# Fitting a nanobody to ribosomal silencing factor RsfS

Our starting design is a nanobody that lays its CDR3 loop across strands of RsfS from Halobacteroidaceae. Its CDR2 meets the target's loops, and its framework rests against a helical stretch.

Target sequence: MELGDVETNKLAKKIASAAAKKAEDLLVLDMREITTLADYFIICSGSSTPHVRAILNAIGDDLEEEVRPVRKEGTDNNRWIVLDYADVIVHIFHQEEREHYNLEKLWGDAKEVSWQDL

Starting nanobody: EVQLVESGGGLVQPGGSLRLSCAASGVTFSNYIMGWFRQAPGKGREFVATHIYLDGKDRTNYADSVKGRFTISRDNAGNSVYLQMNSLRAEDTAVYYCLFTQIDEERAIPKPPYWGQGTQVTVSS

In silico complex, binder last:
């Protein structure tokens, strides 16, 4: 395990832990055998657009003093928010959009990981 | 500007075969997901099959319910994807939708997908 892998795993665990405070159906996919462009996807859901916003805020409250995303997308309508933490990509879906896209099924070869063990 | 046109649907008896086509225009084929979902009356859209091109590699994925019966493929020269459907069953009856999405080259983030208008497949004796 390289030193950079340890830092990425700690980041993914911290983000997943923060999201888990409010999110539904939280899932972490190991993307490292799929692509070189990202190590982990963290995918989770809120039952309403205010719930999606609350998940975003929970992550921000726990993380922004230590690390900030390099970009955010989708905050204008809160139906699919993407937080780009470089090697860790966070997807916060309204549950209707999650069901519609089936993002995790699109990457059927990606392995689900237990974020608690990172 | 992006257009997806499905074709090849129709009425077929159980055990029969159909080949669906999806022609894409206005897209860039540099990192993408292209594939098929279906929707039966009164149900939500259900994943069927995808072809993913990312990092110079091709990947295919199938729903468990269609593995071994359906094959997704892509035209090497064109901007089309195909779904060969064999050993069709009544439960395969649905509107089949083609999907296309670009994958962000920096982070492997899929963009919101484009959908076709759908083509009806009916499996009935």
């Amino acid at each position: 395990m390289e030193l950079g892998d340890v830092e990425t795993n700690k980041l993914a665990k911290k983000i997943a832990s923060a999201a888990a405070k409010k999110a539904e159906d939280l899932l972490v996919l190991d993307m490292r055998e799929i692509t070189t462009l990202a190590d982990y996807f963290i995918i989770c859901s809120g039952s309403s657009t205010p719930h999606v916003r609350a998940i975003l805020n929970a992550i921000g409250d726990d993380l922004e003093e230590e690390v900030r995303p390099v970009r955010k997308e989708g905050t204008d309508n809160n139906r699919w928010i993407v937080l780009d933490y470089a090697d860790v990509i966070v997807h916060i879906f309204h549950q209707e959009e999650r069901e519609h896209y089936n993002l995790e099924k699109l990457w059927g070869d990606a392995k689900e990981v237990s974020w608690q063990d990172l | 500007e992006v257009q997806l046109v499905e074709s090849g649907g129709g009425l077929v008896q159980p055990g029969g075969s159909l080949r669906l086509s999806c022609a894409a225009s206005g897209v860039t084929f540099s990192n993408y997901i292209m594939g098929w979902f279906r929707q039966a009356p009164g149900k939500g859209r259900e994943f069927v099959a995808t072809h993913i091109y990312l990092d110079g590699k091709d990947r295919t994925n199938y729903a468990d319910s269609v593995k071994g019966r359906f094959t997704i493929s892509r035209d090497n020269a064109g901007n089309s994807v195909y779904l060969q459907m064999n050993s069709l069953r009544a439960e395969d009856t649905a509107v089949y939708y083609c999907l296309f999405t670009q994958i962000d080259e920096e982070r492997a983030i899929p963009k919101p997908p484009y959908w076709g208008q759908g083509t009806q497949v009916t499996v009935s004796s």

Every structure and binding effect here is computed, not measured. Residues are numbered sequentially along each chain, without an antibody scheme. Mutations are always in the nanobody, and each candidate is compared with the template, the best design so far.

## Phe55 and Met112

Phenylalanine in place of Asp55, with methionine in place of Pro112, is predicted to impair binding severely. Asp55 hydrogen-bonds to the target's Thr35 and Thr36 backbone, which a phenyl ring cannot do, while Pro112 touches the target's Trp80. The candidate cannot be placed reliably, so its contacts are unknown.

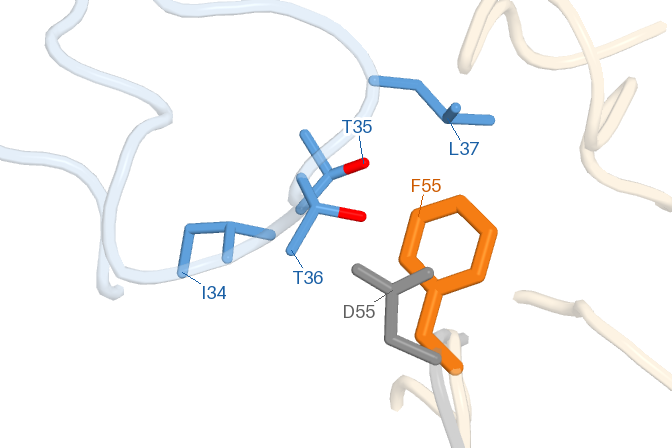
Phenylalanine in place of Asp55 near Thr35 and Thr36, with the old side chain gray, the new orange and target residues blue. These views use one predicted model apiece and draw its polar contacts as dashes; only those that persist from model to model count as bonds in the text.

## Asn108 and Asn110

Asparagines in place of Ala108 and Pro110 are strongly disfavored by the calculation. The alanine lies against the target's Thr35 and Leu37, the proline against its Leu103 and Trp107. No trustworthy pose emerges, but polar amides plausibly suit these largely greasy surfaces poorly.

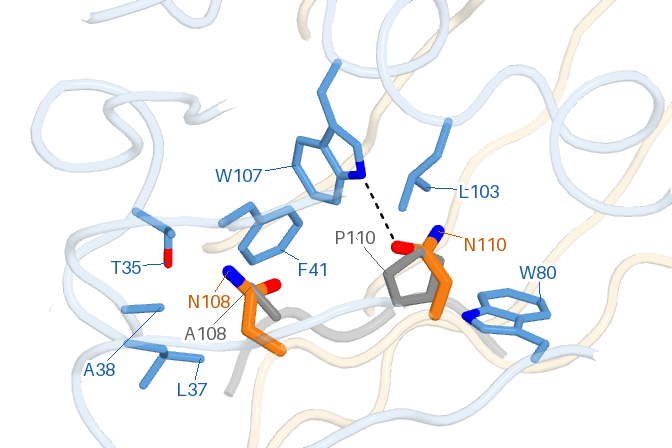
Asparagines in place of Ala108 and Pro110, with the target's Leu37, Leu103 and Trp107.

## Lys52

Lysine in place of Ile52 is predicted to improve binding. Isoleucine only touches the target's Trp107. Lysine keeps that contact, and its amine adds a salt bridge to Asp109 and a hydrogen bond to the Leu106 backbone, likely explaining the gain. This becomes the template.

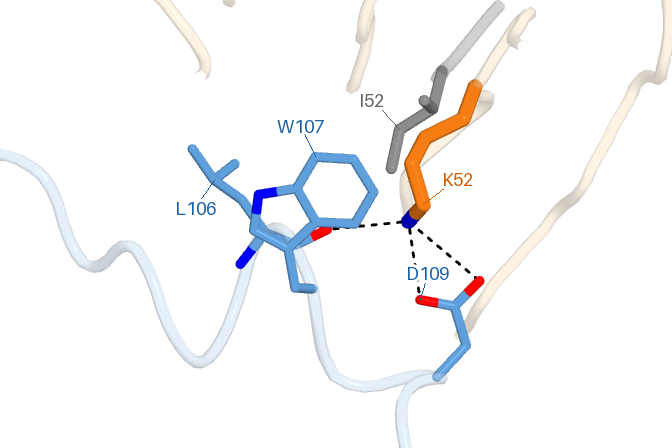
Lysine in place of Ile52, beside the target's Leu106, Trp107 and Asp109.

## Pro55 and Tyr112

The calculation strongly disfavors proline in place of Asp55 with tyrosine in place of Pro112. Pro55 touches the target's Leu37 but forfeits the hydrogen bonds to Thr35 and Thr36. Tyr112 keeps the target's Tyr101 and loses Trp80. Either mutation could contribute.

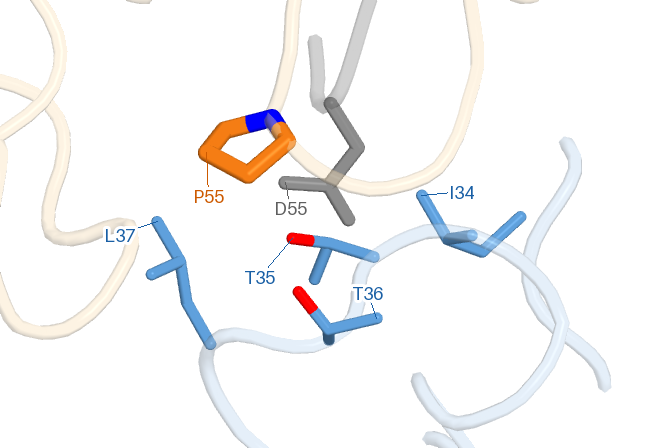
Proline in place of Asp55, near the target's Thr35, Thr36 and Leu37.

## Tyr99 and Glu112

Tyrosine in place of Leu99 and glutamate in place of Pro112 leave predicted binding about the same. Position 99 still touches the target's Leu106, while Glu112 trades packing against its Trp80 and Tyr101 for a hydrogen bond to Tyr101. The template stays.

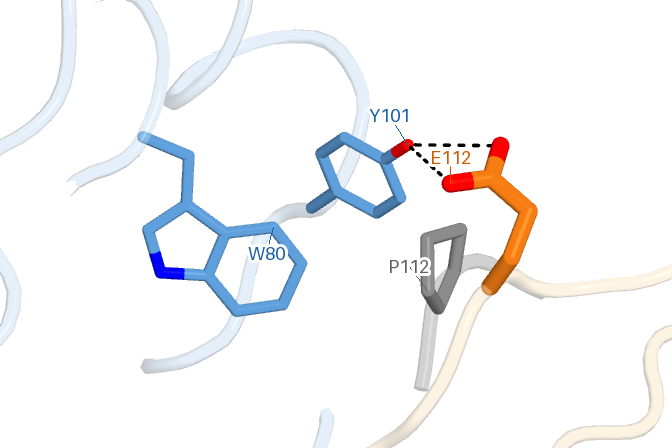
Glutamate in place of Pro112, with the target's Trp80 and Tyr101.

## Val50 and Glu55

Valine in place of Thr50, with glutamate in place of Asp55, is favored by the calculation. Valine settles against the target's Leu106, which threonine only grazes. The longer acid keeps the hydrogen bonds to the target's Thr35 and Thr36 and adds packing against Thr36. Either may help, and both enter the template.

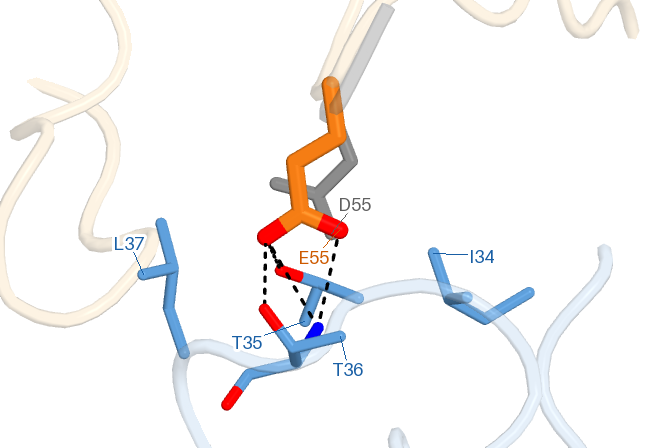
Glutamate in place of Asp55, beside the target's Thr35 and Thr36.

## Gln55 and Tyr104

Glutamine in place of Glu55 and tyrosine in place of Asp104 are together predicted to impair binding. Glutamine still hydrogen-bonds to the target's threonines but no longer nestles against them. Tyrosine gives up a salt bridge to the target's Arg71 and scarcely reaches Leu37.

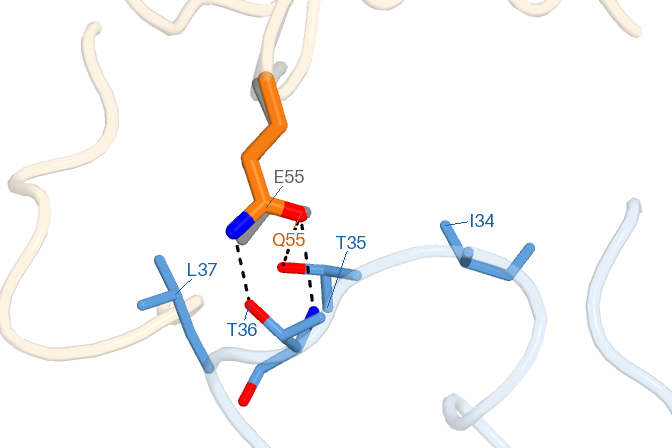
Glutamine in place of Glu55, beside the target's Thr35 and Thr36.

## Asp106

With aspartate in place of Glu106, predicted binding barely changes. The shorter acid loses the salt bridge to the target's Arg71, perhaps tolerably because the nanobody's Asp104 also pairs with that arginine. We keep the template.

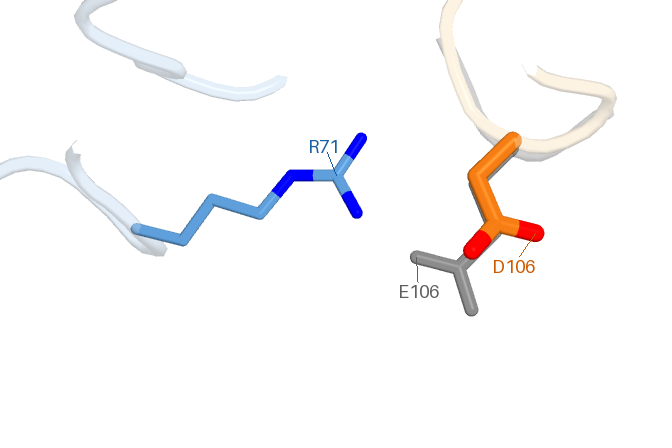
Aspartate in place of Glu106, near the target's Arg71.

## Val33 and Tyr113

Valine in place of Ile33, with tyrosine in place of Pro113, is neither favored nor disfavored. Valine retains the target's Leu106 and Trp107, and tyrosine extends proline's Tyr101 contact to Leu103 and Leu106. The nanobody's Arg107, however, loses its salt bridge to the target's Asp84, possibly offsetting this. Neither mutation is kept.

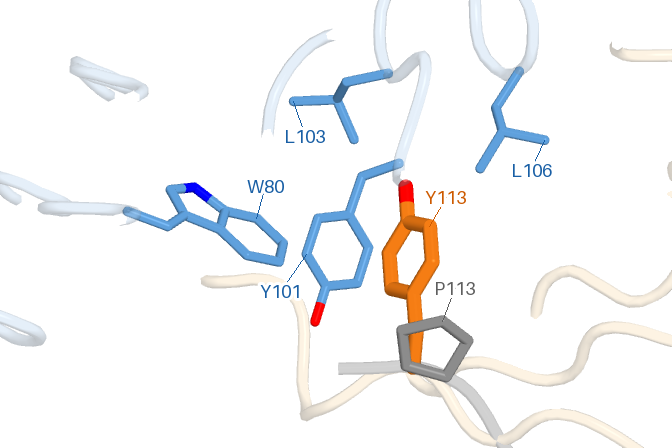
Tyrosine in place of Pro113, among the target's Tyr101, Leu103 and Leu106.

## Tyr54 and Gly112

The calculation disfavors tyrosine in place of Leu54 combined with glycine in place of Pro112. Tyr54 gains a hydrogen bond to the target's Thr35 but leaves Trp107. Position 112 makes little contact either way, though glycine may loosen CDR3, where Asp104 loses the target's Arg71.

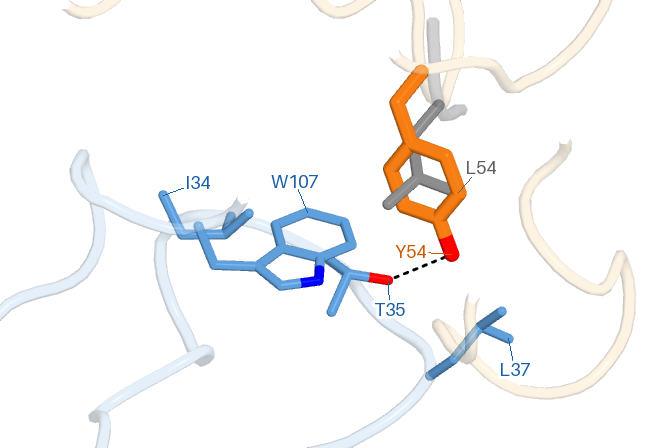
Tyrosine in place of Leu54, with the target's Thr35 and Trp107.

## Pro108

Proline in place of Ala108 makes no appreciable predicted difference. Its ring adds the target's Thr35, Ala38 and Phe41 to the existing Leu37 contact, while the nanobody's Leu54 and Arg107 lose some packing. The changes may cancel, and alanine stays.

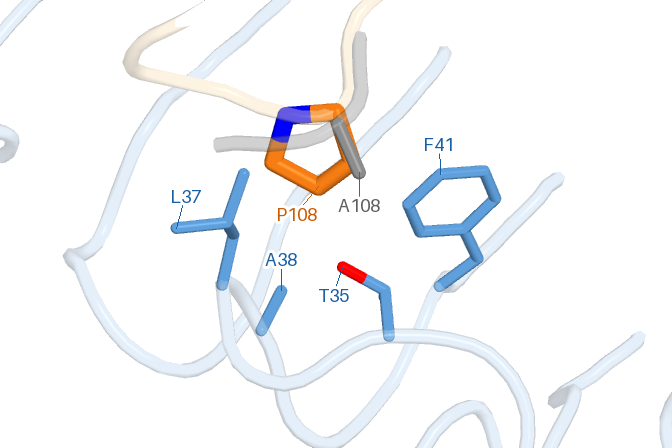
Proline in place of Ala108, against the target's Thr35, Leu37, Ala38 and Phe41.

## Asp105

The calculation is indifferent to aspartate in place of Glu105. Both acids merely brush the target's Leu37, so there seems little to gain or lose, and the template stands.

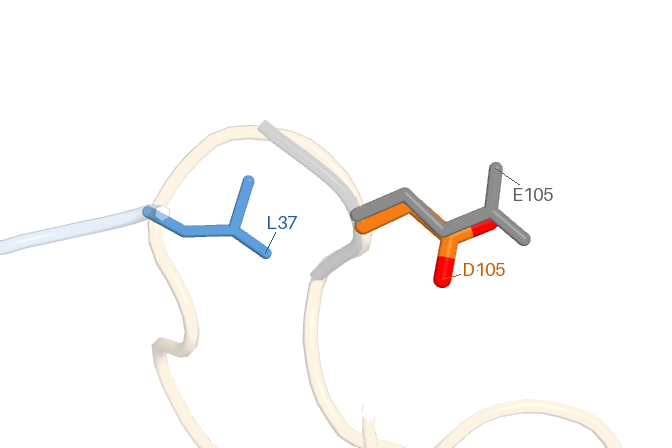
Aspartate in place of Glu105, near the target's Leu37.

## Tyr31 and Phe113

Tyrosine in place of Asn31, with phenylalanine in place of Pro113, is predicted to improve binding. Tyr31 reaches the target's Leu37, where asparagine has no lasting contact. Phe113 spreads beyond the target's Tyr101 to Trp80, Leu103 and Leu106, a hydrophobic patch suited to an aromatic ring. The nanobody's Lys111 also gains the target's Glu73 and Trp80. We cannot divide the credit, and both mutations join the template.

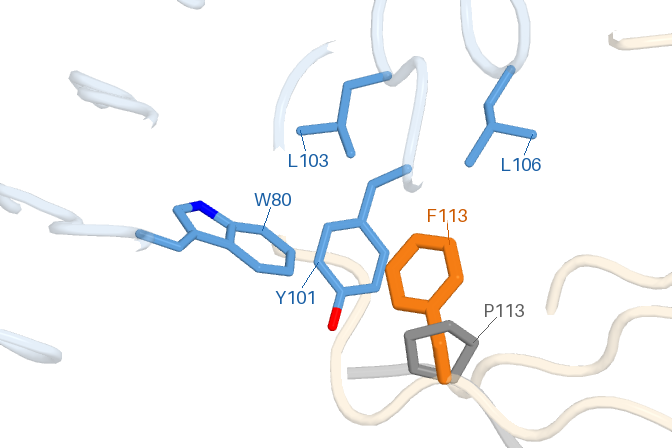
Phenylalanine in place of Pro113, among the target's Trp80, Tyr101, Leu103 and Leu106.

## Ser104 and Arg111

Serine in place of Asp104 and arginine in place of Lys111 leave predicted binding essentially level. Arginine preserves lysine's contacts with the target's Glu73 and Trp80 and adds a hydrogen bond to the Trp80 backbone. That may compensate as both Ser104 and Glu106 part from the target's Arg71. The template is unchanged.

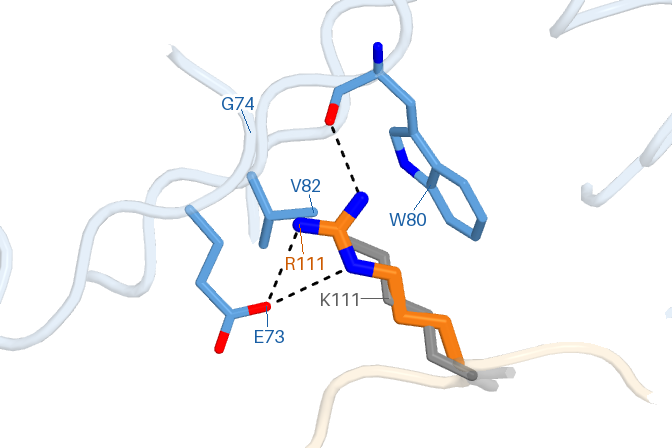
Arginine in place of Lys111, beside the target's Glu73 and Trp80.

## Gly52 and Met109

Glycine in place of Lys52, with methionine in place of Ile109, is predicted to impair binding greatly. Glycine loses all of lysine's contacts, including the bridge to the target's Asp109. Methionine holds the target's Val82 but releases Ile89 and His91, and Lys111 loses its partners too. Both CDR2 and CDR3 appear to suffer.

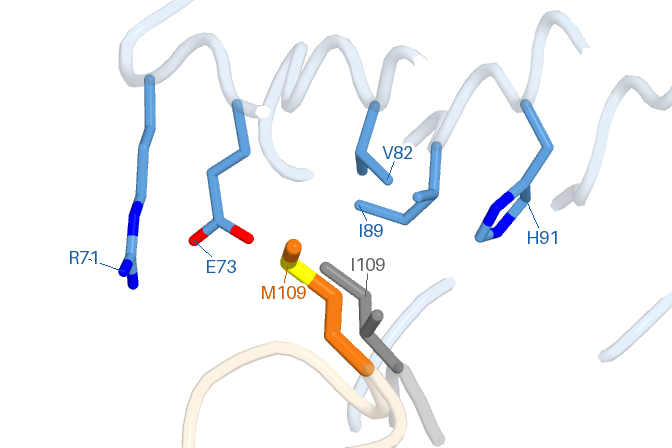
Methionine in place of Ile109, near the target's Val82, Ile89 and His91.

## Glu109 and Leu113

Glutamate in place of Ile109 with leucine in place of Phe113 is disfavored. Glu109 takes over the target's Arg71 from the nanobody's Asp104 and Glu106, but approaches the like-charged Glu73 and abandons Ile89 and His91. Leu113 retains only the target's Tyr101. The new salt bridge apparently cannot repay these losses.

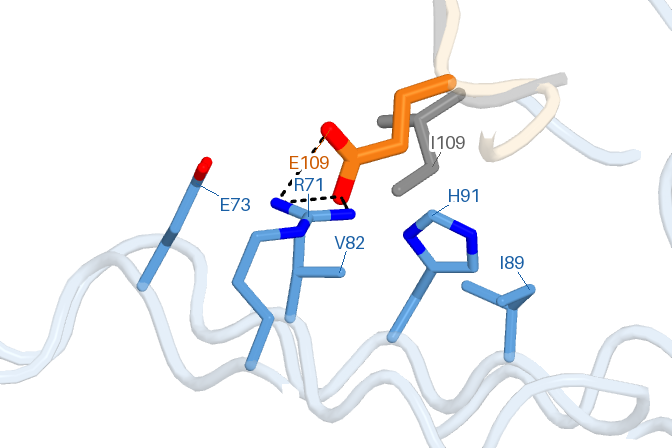
Glutamate in place of Ile109, with the target's Arg71, Glu73 and Val82.

## Asn59 and Gln106

Asparagine in place of Arg59 and glutamine in place of Glu106 are predicted to impair binding. Asn59 merely touches the target's Asp109, losing arginine's salt bridge there, its hydrogen bond to the Glu33 backbone and its packing against Ile34. Gln106 and Asp104 both lose the target's Arg71. Since losing the Arg71 bridges is tolerated in an earlier candidate, position 59 is the likelier cause.

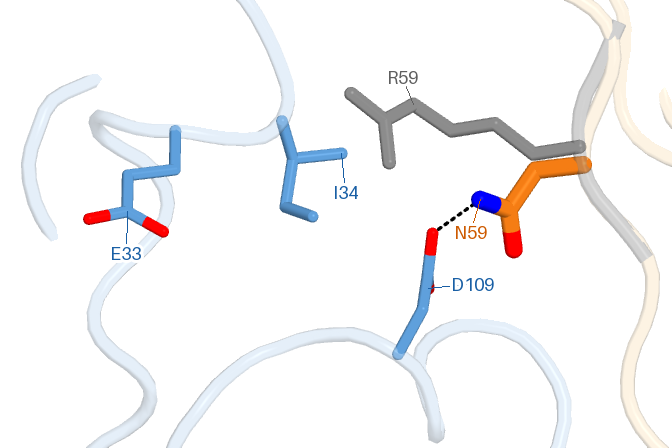
Asparagine in place of Arg59, near the target's Glu33, Ile34 and Asp109.

## The final design and what RsfS wants

The best design carries Tyr31, Val50, Lys52, Glu55 and Phe113. The calculation favors it strongly over the start and models its interface with confidence.

Final nanobody: EVQLVESGGGLVQPGGSLRLSCAASGVTFSYYIMGWFRQAPGKGREFVAVHKYLEGKDRTNYADSVKGRFTISRDNAGNSVYLQMNSLRAEDTAVYYCLFTQIDEERAIPKPFYWGQGTQVTVSS

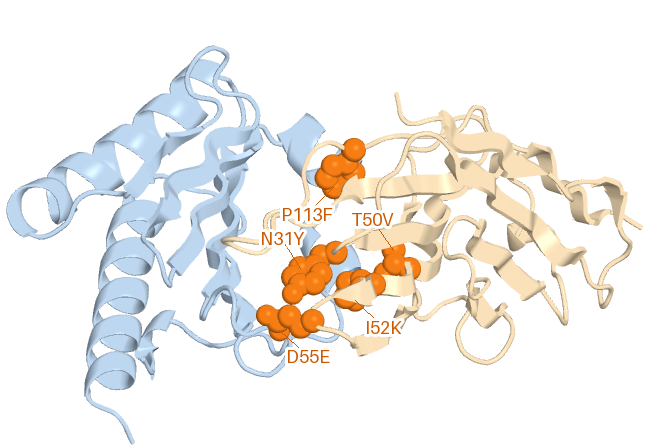
The final complex, with the target pale blue, the nanobody pale orange and the mutated side chains as orange spheres.

In CDR2, the predictions favor long, positive side chains at 52 and 59, facing the target's Asp109 and nearby backbone. Lys52 is the only gain isolated to one mutation. They also favor an acid at 55 for the target's Thr35 and Thr36, and nonpolar residues at 50 and 54 against its Leu106 and Trp107.

In CDR3, they favor a compact nonpolar residue at 108, proline at 110, and isoleucine at 109 over the target's Val82, Ile89 and His91. A positive residue at 111 suits the target's Glu73. Phenylalanine at 113 covers the patch around the target's Trp80 and is favored together with CDR1's Tyr31, though a ring at 113 does not guarantee a gain.

The changes to avoid, judging from paired mutations, are those that strip charge from 52 or 59, remove hydrogen bonding at 55, or put polar groups at 108 to 110. Extra contacts alone are not enough, since the calculation often leaves a candidate no better off when its other contacts slip.